The target was an M15 family peptidase from Actinomycetes, possibly just one domain of the protein. The site was made mostly of loops, where prolines and aromatic side chains lay among polar groups, and the binder was a nanobody (VHH) of 116 residues.

Target sequence: MCEHPTPAHHLGRRGLLLGAGAGTLGLGLAATGLADPLVAGAASGTSQNGWYAADDMVARNMINQEFAAGGVRFPAGVRRKAPTVILGYVARQFHRHVEPLRNPGCWGYNYRPVTGGTELSNHASGTAIDCNAPQHPYGASGTFGRAQVREIRKILTFCEGTVRWGGDYNGTKDEMHFELNVGPNSPKIDRIVNKIKG

Starting nanobody: EVKLVESGGGLVQPGGSLRLSCAASGSTFSPIRGGWYRQTPGKQRDLVADINSNGNAYYGDSVKGRFTISRDNTKNTVYLQMNSLKPEDTAVYYCYGVYPGYKLYWGQGTQVTVSS

This is the structural model for those sequences.
């Protein structure tokens, strides 16, 4: 669950400017813990699905920048280990059974809040991908035909709830978007990784 | 309607440098993403560089360390600094921009030729 925009306005940057005596929006100040030492010189947090997210994950070698399917690279990649395996399966099955992947329009890691909100996107932890985004633009619905949706359902069923499709969001649809739907400590992760490999 | 206008291509000797610019008009929004692909005759376009709204950059393996993508949102422009150019960098370079609603626009392409 990554692209759940607040239905409200684009207030992020202006909201930072509007507070009288404004504290740092998004930095959180506490009496005893003003800065998180885990992110010296970098912004960090937890993405909506519970994974660690930071704006320096590429420099820290946490992102598989070679992530690709069907000959299409996904800038800037996907988090190493289980996220690479699971989202790699999704991308390969999408390319093979839903529609060919295209350049540009397939993306991964991007440290940012969700569109229209302030929570960190699952792209910010390297646990989400967009497939053919220009063909399936944010907010549009019905961009896949019935046969394509059936193939998407097969992918999701195989993943046993560990992957969520943005076409299933209750609010604004994000039909290009696929994300991990479990946190890093979920026992389902090893099960699905083994299922994909085996 | 967004329009992308490229500039900065041309002929350069091996080891030389060029800076490509991709200026956008027709949008009140900064692009969600911008970048360059390059294409040689008879081949598919290759990803050269991609930059997101926060300035985080991605590079194709063959250009990493030599090319730098950057953006100036106040000018709605994306730049590609190309250093240490090699003959294999010869191609038509196309900029692209992705705007709110995930609308994709391409520039017209600019020729870069690296030859002695």
């Amino acid at each position: 669950m990554c692209e759940h925009p607040t239905p409200a306005h684009h207030l992020g940057r202006r909201g930072l400017l509007l507070g009288a005596g404004a504290g740092t929006l998004g930095l959180g100040l506490a009496a005893t813990g003003l800065a998180d030492p885990l992110v010296a010189g970098a912004a960090s947090g937890t993405s909506q699905n519970g994974w660690y997210a930071a704006d320096d994950m590429v420099a820290r070698n946490m992102i598989n920048q070679e992530f690709a399917a069907g000959g299409v690279r996904f800038p800037a990649g996907v988090r190493r280990k289980a996220p690479t395996v699971i989202l790699g399966y999704v991308a390969r099955q999408f390319h093979r059974h839903v529609e060919p992947l295209r350049n540009p329009g397939c993306w991964g890691y991007n440290y940012r809040p969700v569109t229209g909100g302030t929570e960190l996107s699952n792209h910010a932890s390297g646990t989400a991908i967009d497939c053919n985004a220009p063909q399936h633009p944010y907010g549009a619905s019905g961009t896949f035909g019935r046969a394509q949706v059936r193939e998407i359902r097969k992918i999701l069923t195989f993943c046993e709830g560990t992957v969520r499709w943005g076409g299933d969001y209750n609010g604004t649809k994000d039909e290009m978007h696929f994300e991990l739907n479990v946190g890093p400590n979920s026992p389902k992760i090893d099960r699905i990784v083994n299922k994909i490999k085996g | 309607e967004v329009k992308l206008v490229e500039s900065g291509g041309g002929l350069v000797q091996p080891g030389g440098s060029l800076r490509l610019s991709c200026a956008a008009s027709g949008s009140t929004f900064s692009p969600i993403r911008g970048g360059w692909y390059r294409q040689t005759p008879g081949k598919q376009r290759d990803l050269v560089a991609d930059i997101n709204s926060n300035g985080n950059a991605y590079y194709g393996d063959s250009v990493k360390g030599r090319f730098t993508i950057s953006r100036d949102n106040t000018k709605n422009t994306v730049y590609l600094q190309m250093n240490s150019l090699k003959p294999e960098d010869t191609a038509v370079y196309y900029c692209y921009g992705v705007y709110p609603g995930y609308k994709l626009y391409w520039g017209q392409g600019t020729q870069v030729t690296v030859s002695s």

All structures and binding effects described here were predicted by computer rather than measured at the bench. Residues are numbered sequentially along each chain, not by an antibody scheme. Each mutant was made from, and compared with, the best design so far, called the parent.

## Mutant 1: position 50

Valine in place of Asp50, in the nanobody's CDR2, was predicted to be very harmful. The aspartate had rested against the target's Pro75 and made a hydrogen bond to its Trp107. Valine has no polar side-chain atoms to keep that bond, which may be why the model could not place the mutant reliably. The starting design remained the parent.

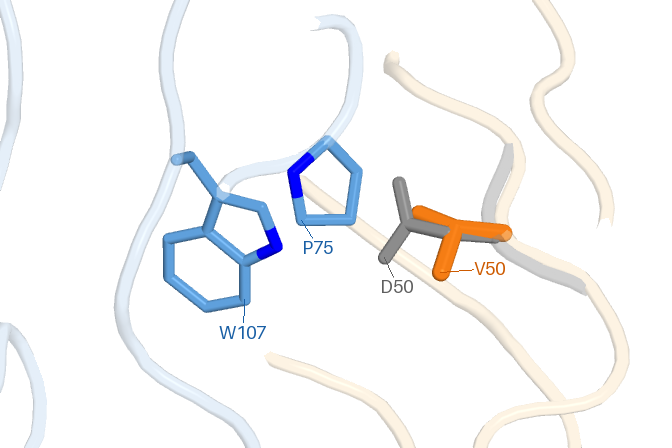
Valine in place of Asp50, overlaid on the parent's pose near Pro75 and Trp107, with the old side chain gray, the new one orange and target residues blue. Throughout, dashed lines are the polar contacts of just the one model drawn; a bond that most other predictions lack is treated as absent in the text.

## Mutant 2: positions 96 and 101

Aspartates in place of both Tyr96 and Gly101, in CDR3, scored far below the parent and left the binding pose uncertain. Tyr96 had lain against the target's Pro104, while Gly101 only grazed its Pro137. Trading an aromatic ring for a small charged group beside a proline was a plausible cost, but the blame could not be divided between the replacements. Neither was kept.

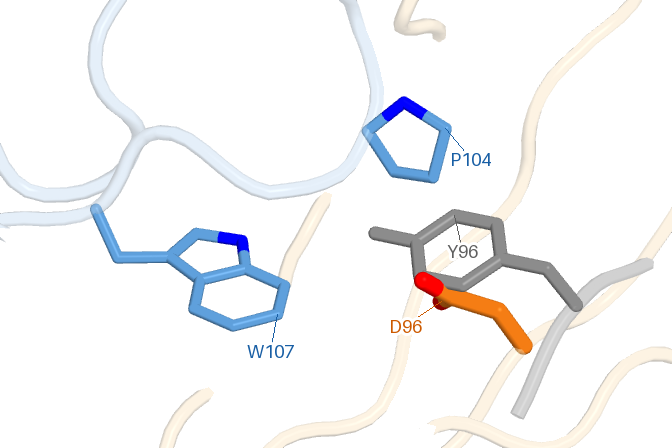
Aspartate in place of Tyr96, with the target's Pro104 and Trp107.

## Mutant 3: positions 53 and 54

With threonine in place of Ser53 and glycine in place of Asn54, both in CDR2, predicted binding was stronger. Ser53 had made no consistent contact, whereas threonine hydrogen-bonded to the target's Asn110 through both backbone and side chain, and leaned on its Arg112. Glycine gave up the bond from Asn54 to the backbone of the target's Tyr111.

The pose also moved. The nanobody's Arg33, Asn52 and Asn56 gained hydrogen bonds to the target backbone, while Tyr37 lost its bond to Asn103, Asn52 its bond to Asn110, and Tyr96 its contact with Pro104. Glycine may have let the loop settle differently, but neither replacement could be credited alone. Both went into the new parent.

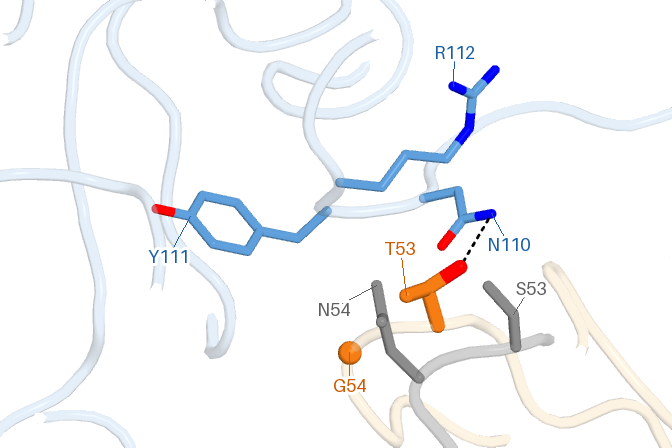
Threonine and glycine in place of Ser53 and Asn54, with the target's Asn110, Tyr111 and Arg112.

## Mutant 4: position 101

Arginine in place of Gly101, in CDR3, was predicted to be harmless, scoring about level with the parent. Like the glycine, it only brushed the target's Tyr138, so the long charged side chain gained no real partner. Elsewhere, the nanobody's Thr53 and Asn56 lost their packing against the target's Arg112 and Tyr109, respectively. The replacement was not adopted.

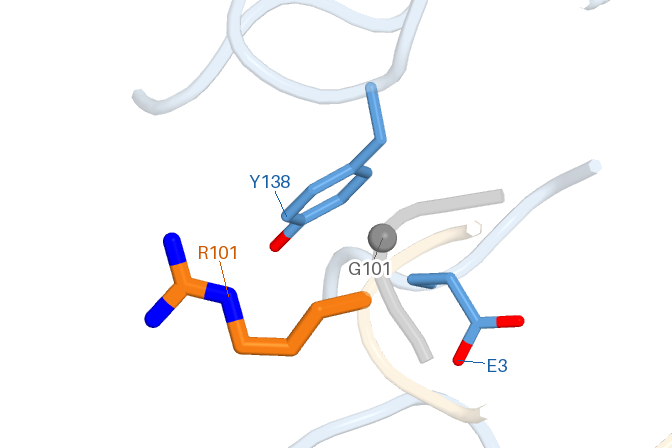
Arginine in place of Gly101, with the target's Glu3 and Tyr138.

## Mutant 5: position 58

Asparagine in place of Tyr58, in CDR2, made the nanobody much less likely to bind, by the model, which found no dependable pose. The tyrosine had covered the target's Gln65, Arg73, Pro75 and Ala76, and hydrogen-bonded to Arg73. Asparagine can also form hydrogen bonds, but it probably lacked the reach and the flat surface for this patch. Tyr58 stayed.

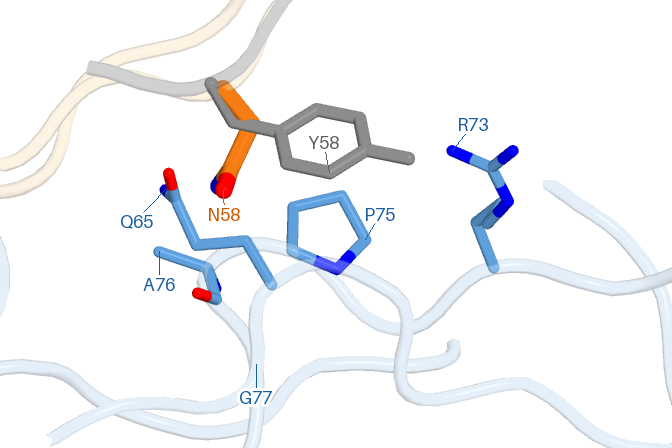
Asparagine in place of Tyr58, overlaid on the parent's pose near the target's Gln65, Arg73, Pro75, Ala76 and Gly77.

## Mutant 6: position 52

Tryptophan in place of Asn52, in CDR2, was predicted to stabilize the complex. Asparagine had touched the target's Asn110 and bonded to the backbone of its Tyr109. Tryptophan gave up that bond but spread across the target's Met1, Asn110 and Arg112. An indole ring offers a broad face that suits flat amide and guanidinium groups.

The pose shifted too. The nanobody's Asn56 now hydrogen-bonded to Asn110 and the Tyr111 backbone, and Tyr96 returned to Pro104. In exchange, Tyr37 left Pro104, Asp50 left Pro75, and Thr53 lost its backbone bond to Asn110. The benefit may therefore have come from the rearrangement as well as the ring. This mutant became the parent.

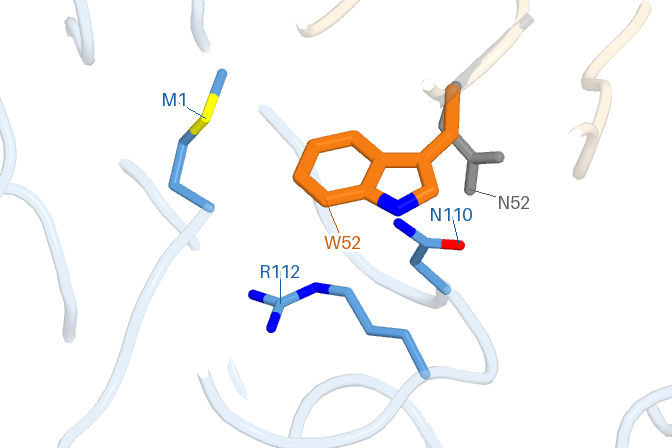
Tryptophan in place of Asn52, with the earlier nanobody overlaid on the new pose near the target's Met1, Asn110 and Arg112.

## Mutant 7: position 56

Glycine in place of Asn56, in CDR2, left predicted binding much weaker. The hydrogen bonds to the target's Asn110 and Tyr111 backbone disappeared, and glycine made no lasting contact of its own. As the pose moved, the nanobody's Trp52 traded Arg112 for Ala76 and Tyr109, and Tyr58 came off Ala76. This suggested that the amide had helped hold CDR2 in position, and it was retained.

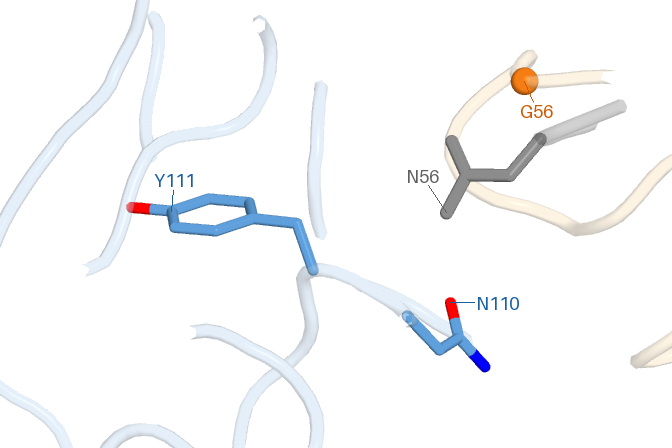
Glycine in place of Asn56, with the target's Asn110 and Tyr111.

## Mutant 8: position 98

Asparagine in place of Val98, in CDR3, was predicted to destabilize the complex severely, and no reliable pose emerged. In this parent the valine made only light contact with the target's Trp107, too little to explain the size of the effect. A polar amide may have been poorly suited beside the indole, or may have disturbed the base of CDR3. The parent was unchanged.

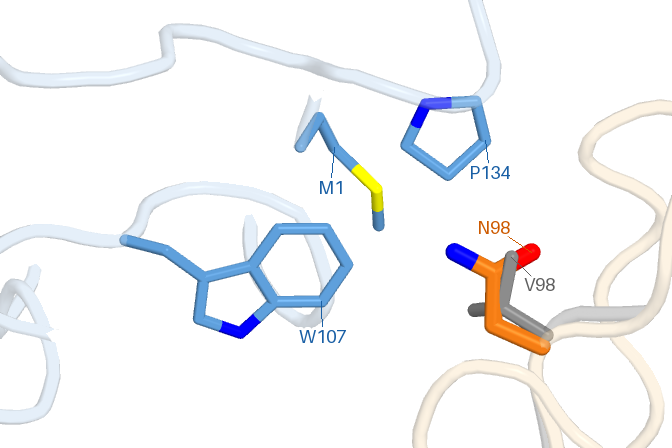
Asparagine in place of Val98, overlaid on the parent's pose near the target's Met1, Trp107 and Pro134.

## Mutant 9: positions 56 and 102

Serine in place of Asn56 in CDR2, together with proline in place of Tyr102 in CDR3, scored far below the parent. The model could not settle on a pose. Serine was probably too short to reproduce the bonds to the target's Asn110 and Tyr111. Tyr102 had nestled among the target's Met1, Ala133, Pro137, Tyr138 and Met176, a largely nonpolar patch that proline would cover poorly while also constraining the loop. Either change could have been responsible, and both were dropped.

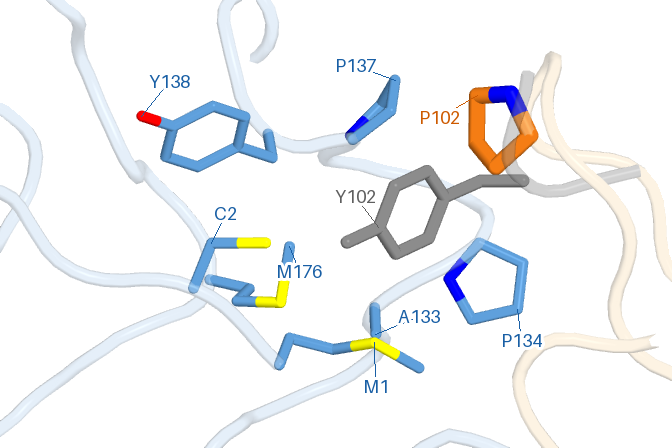
Proline in place of Tyr102, overlaid on the parent's pose near the target's Met1, Cys2, Ala133, Pro134, Pro137, Tyr138 and Met176.

## Mutant 10: position 58

With arginine in place of Tyr58, the nanobody was far less likely to bind, by the model, and had no trustworthy pose. The tyrosine had bonded to the target's Arg73 and lain over Pro75 and Ala76. Arginine had the length that asparagine lacked, but would have brought a positive charge near Arg73. Both replacements removed the aromatic ring, the simplest shared explanation. Tyrosine was kept.

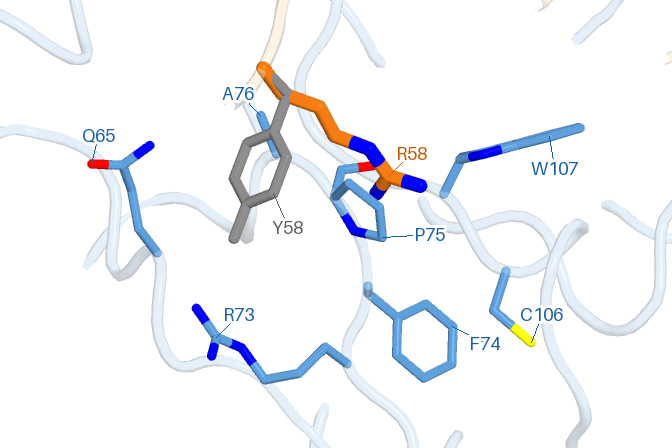
Arginine in place of Tyr58, overlaid on the parent's pose near target residues including Arg73, Pro75 and Ala76.

## Mutant 11: position 33

Asparagine in place of Arg33, in CDR1, was predicted to be strongly harmful. Both side chains lay against the target's Trp107, and the only loss elsewhere was between the nanobody's Ile32 and the target's Met1, so the contacts explained little. Arginine can make a cation–π interaction with tryptophan that asparagine cannot, which was one possible reason. Arg33 remained.

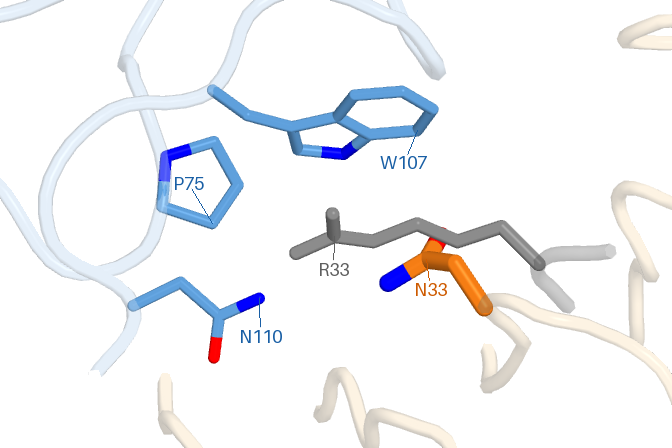
Asparagine in place of Arg33, with the target's Pro75, Trp107 and Asn110.

## Mutant 12: position 101

Arginine in place of Gly101, now in a parent carrying Trp52, was predicted to be helpful. Glycine had made no regular contact, and arginine merely skimmed the target's Pro137, so the contacts did not account for the gain. An effect on the shape of CDR3 or on overall charge was conceivable. The same replacement had been neutral before Trp52 arrived, suggesting that its value depended on the background. Arg101 was carried forward.

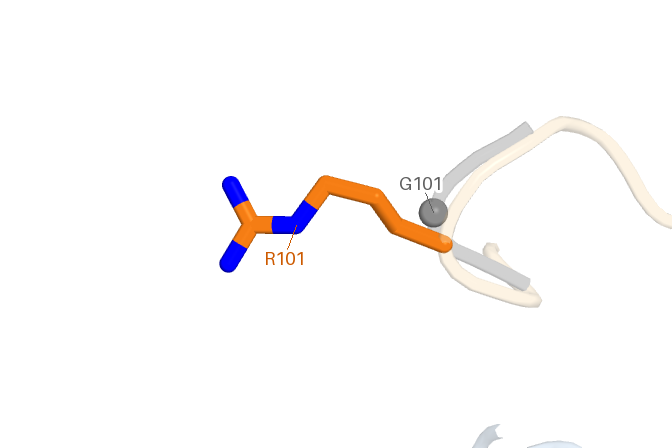
Arginine in place of Gly101, with no target residue near enough to be drawn.

## Mutant 13: positions 56 and 98

Predicted binding was far weaker with glutamine in place of Asn56 and isoleucine in place of Val98, and the pose became uncertain. Asn56 had bonded to the target's Asn110 and Tyr111 backbone, while Val98 sat against its Trp107. Each replacement kept the chemistry but added a carbon, so a tight fit at one or both positions was a possible cause. The pair was discarded.

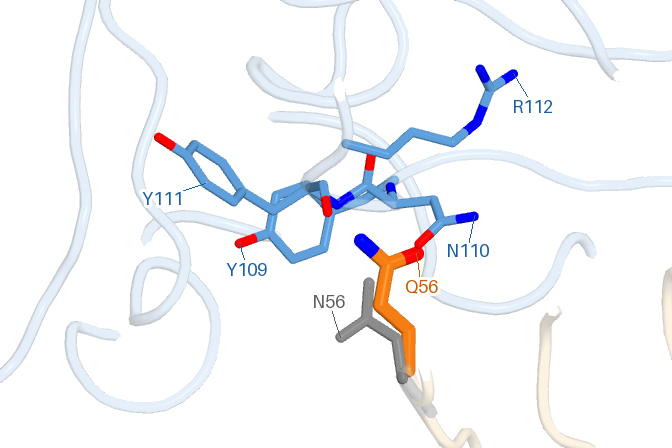
Glutamine in place of Asn56, overlaid on the parent's pose near the target's Tyr109, Asn110, Tyr111 and Arg112.

## Mutant 14: position 56

Glutamine in place of Asn56, on its own, scored well below the parent, a large drop. It kept the bond to the target's Tyr111 backbone, added one to the Tyr109 backbone and rested on Tyr109, but lost the bond to Asn110. Together with the glycine mutant, this pointed to the Asn110 bond, and the length needed to make it, as important. Glutamine alone could also have accounted for much of the previous result. Asn56 stayed.

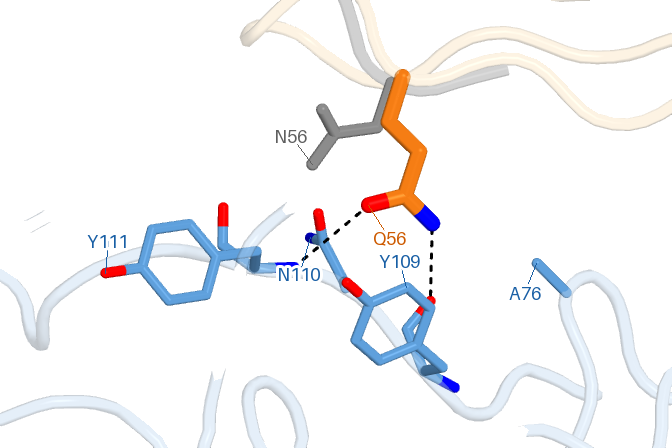
Glutamine in place of Asn56, with the target's Ala76, Tyr109, Asn110 and Tyr111.

## Mutant 15: positions 52 and 98

Asparagine in place of Trp52, combined with isoleucine in place of Val98, was predicted to destabilize the complex greatly. Asparagine recovered its old bond to the target's Tyr109 backbone and still touched Asn110, but did not reach Arg112. Isoleucine met the target's Trp107 as valine had. In the shifted pose, the nanobody's Asn56 lost its bonds to Asn110 and Tyr111, and Leu47 left Pro75, although Tyr102 gained contact with Trp107.

This fitted the idea that Trp52 helped position Asn56, though isoleucine was never tested alone and may have contributed. Neither replacement was kept.

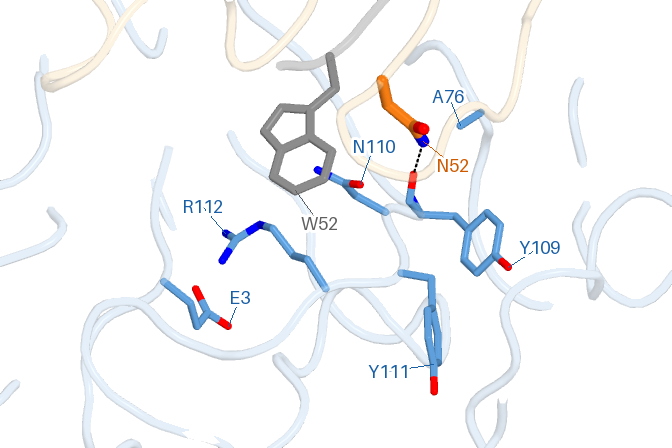
Asparagine in place of Trp52, with target residues including Tyr109, Asn110, Tyr111 and Arg112.

## Mutant 16: positions 53 and 56

Proline in place of Thr53, along with glutamine in place of Asn56, was predicted to be very harmful and gave no convincing pose. Thr53 no longer had a stable contact in this parent, but proline could have strained the CDR2 backbone. Glutamine had already been costly alone, when it lost the bond to the target's Asn110, so proline's share was unknown. The parent stood.

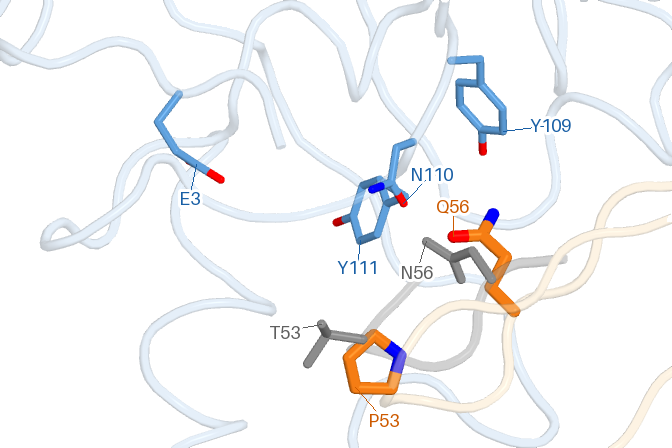
Glutamine and proline in place of Asn56 and Thr53, with the target's Glu3, Tyr109, Asn110 and Tyr111.

## The final design and what the target favors

The best design was mutant 12, which carried Trp52, Thr53, Gly54 and Arg101. It scored far above the starting nanobody, and its interface was predicted with confidence.

Final nanobody: EVKLVESGGGLVQPGGSLRLSCAASGSTFSPIRGGWYRQTPGKQRDLVADIWTGGNAYYGDSVKGRFTISRDNTKNTVYLQMNSLKPEDTAVYYCYGVYPRYKLYWGQGTQVTVSS

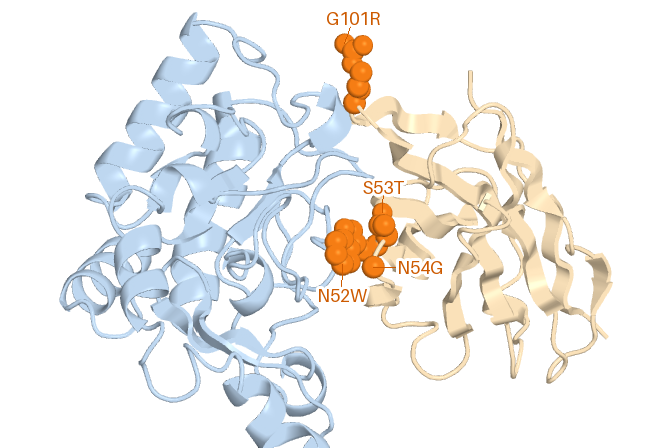
The final complex, with the target pale blue, the nanobody pale orange and the side chains that differ from the start as orange spheres.

The predictions favored an interface carried largely by CDR2: a large aromatic at 52 against the target's Asn110 and Arg112, asparagine at 56 bonding to Asn110 and the Tyr111 backbone, and tyrosine at 58 over Pro75 and Ala76, bonding to Arg73. Around the target's Trp107, they favored the nanobody's Asp50 as a hydrogen-bond partner, the long, charged Arg33 and the small, nonpolar Val98.

In CDR3, Tyr96 on the target's Pro104 and Tyr102 on the patch around Pro137 and Tyr138 looked worth keeping, although each was changed only in a pair. The nanobody's Leu47, Leu104 and Trp106 also covered target prolines but were untested. Thr53 with Gly54, and Arg101, were favored despite having little contact in the final model.

The changes to avoid, by the model, were removing the ring at 58, shortening or lengthening Asn56, putting a nonpolar residue such as valine at 50, and placing asparagine at 33 or 98.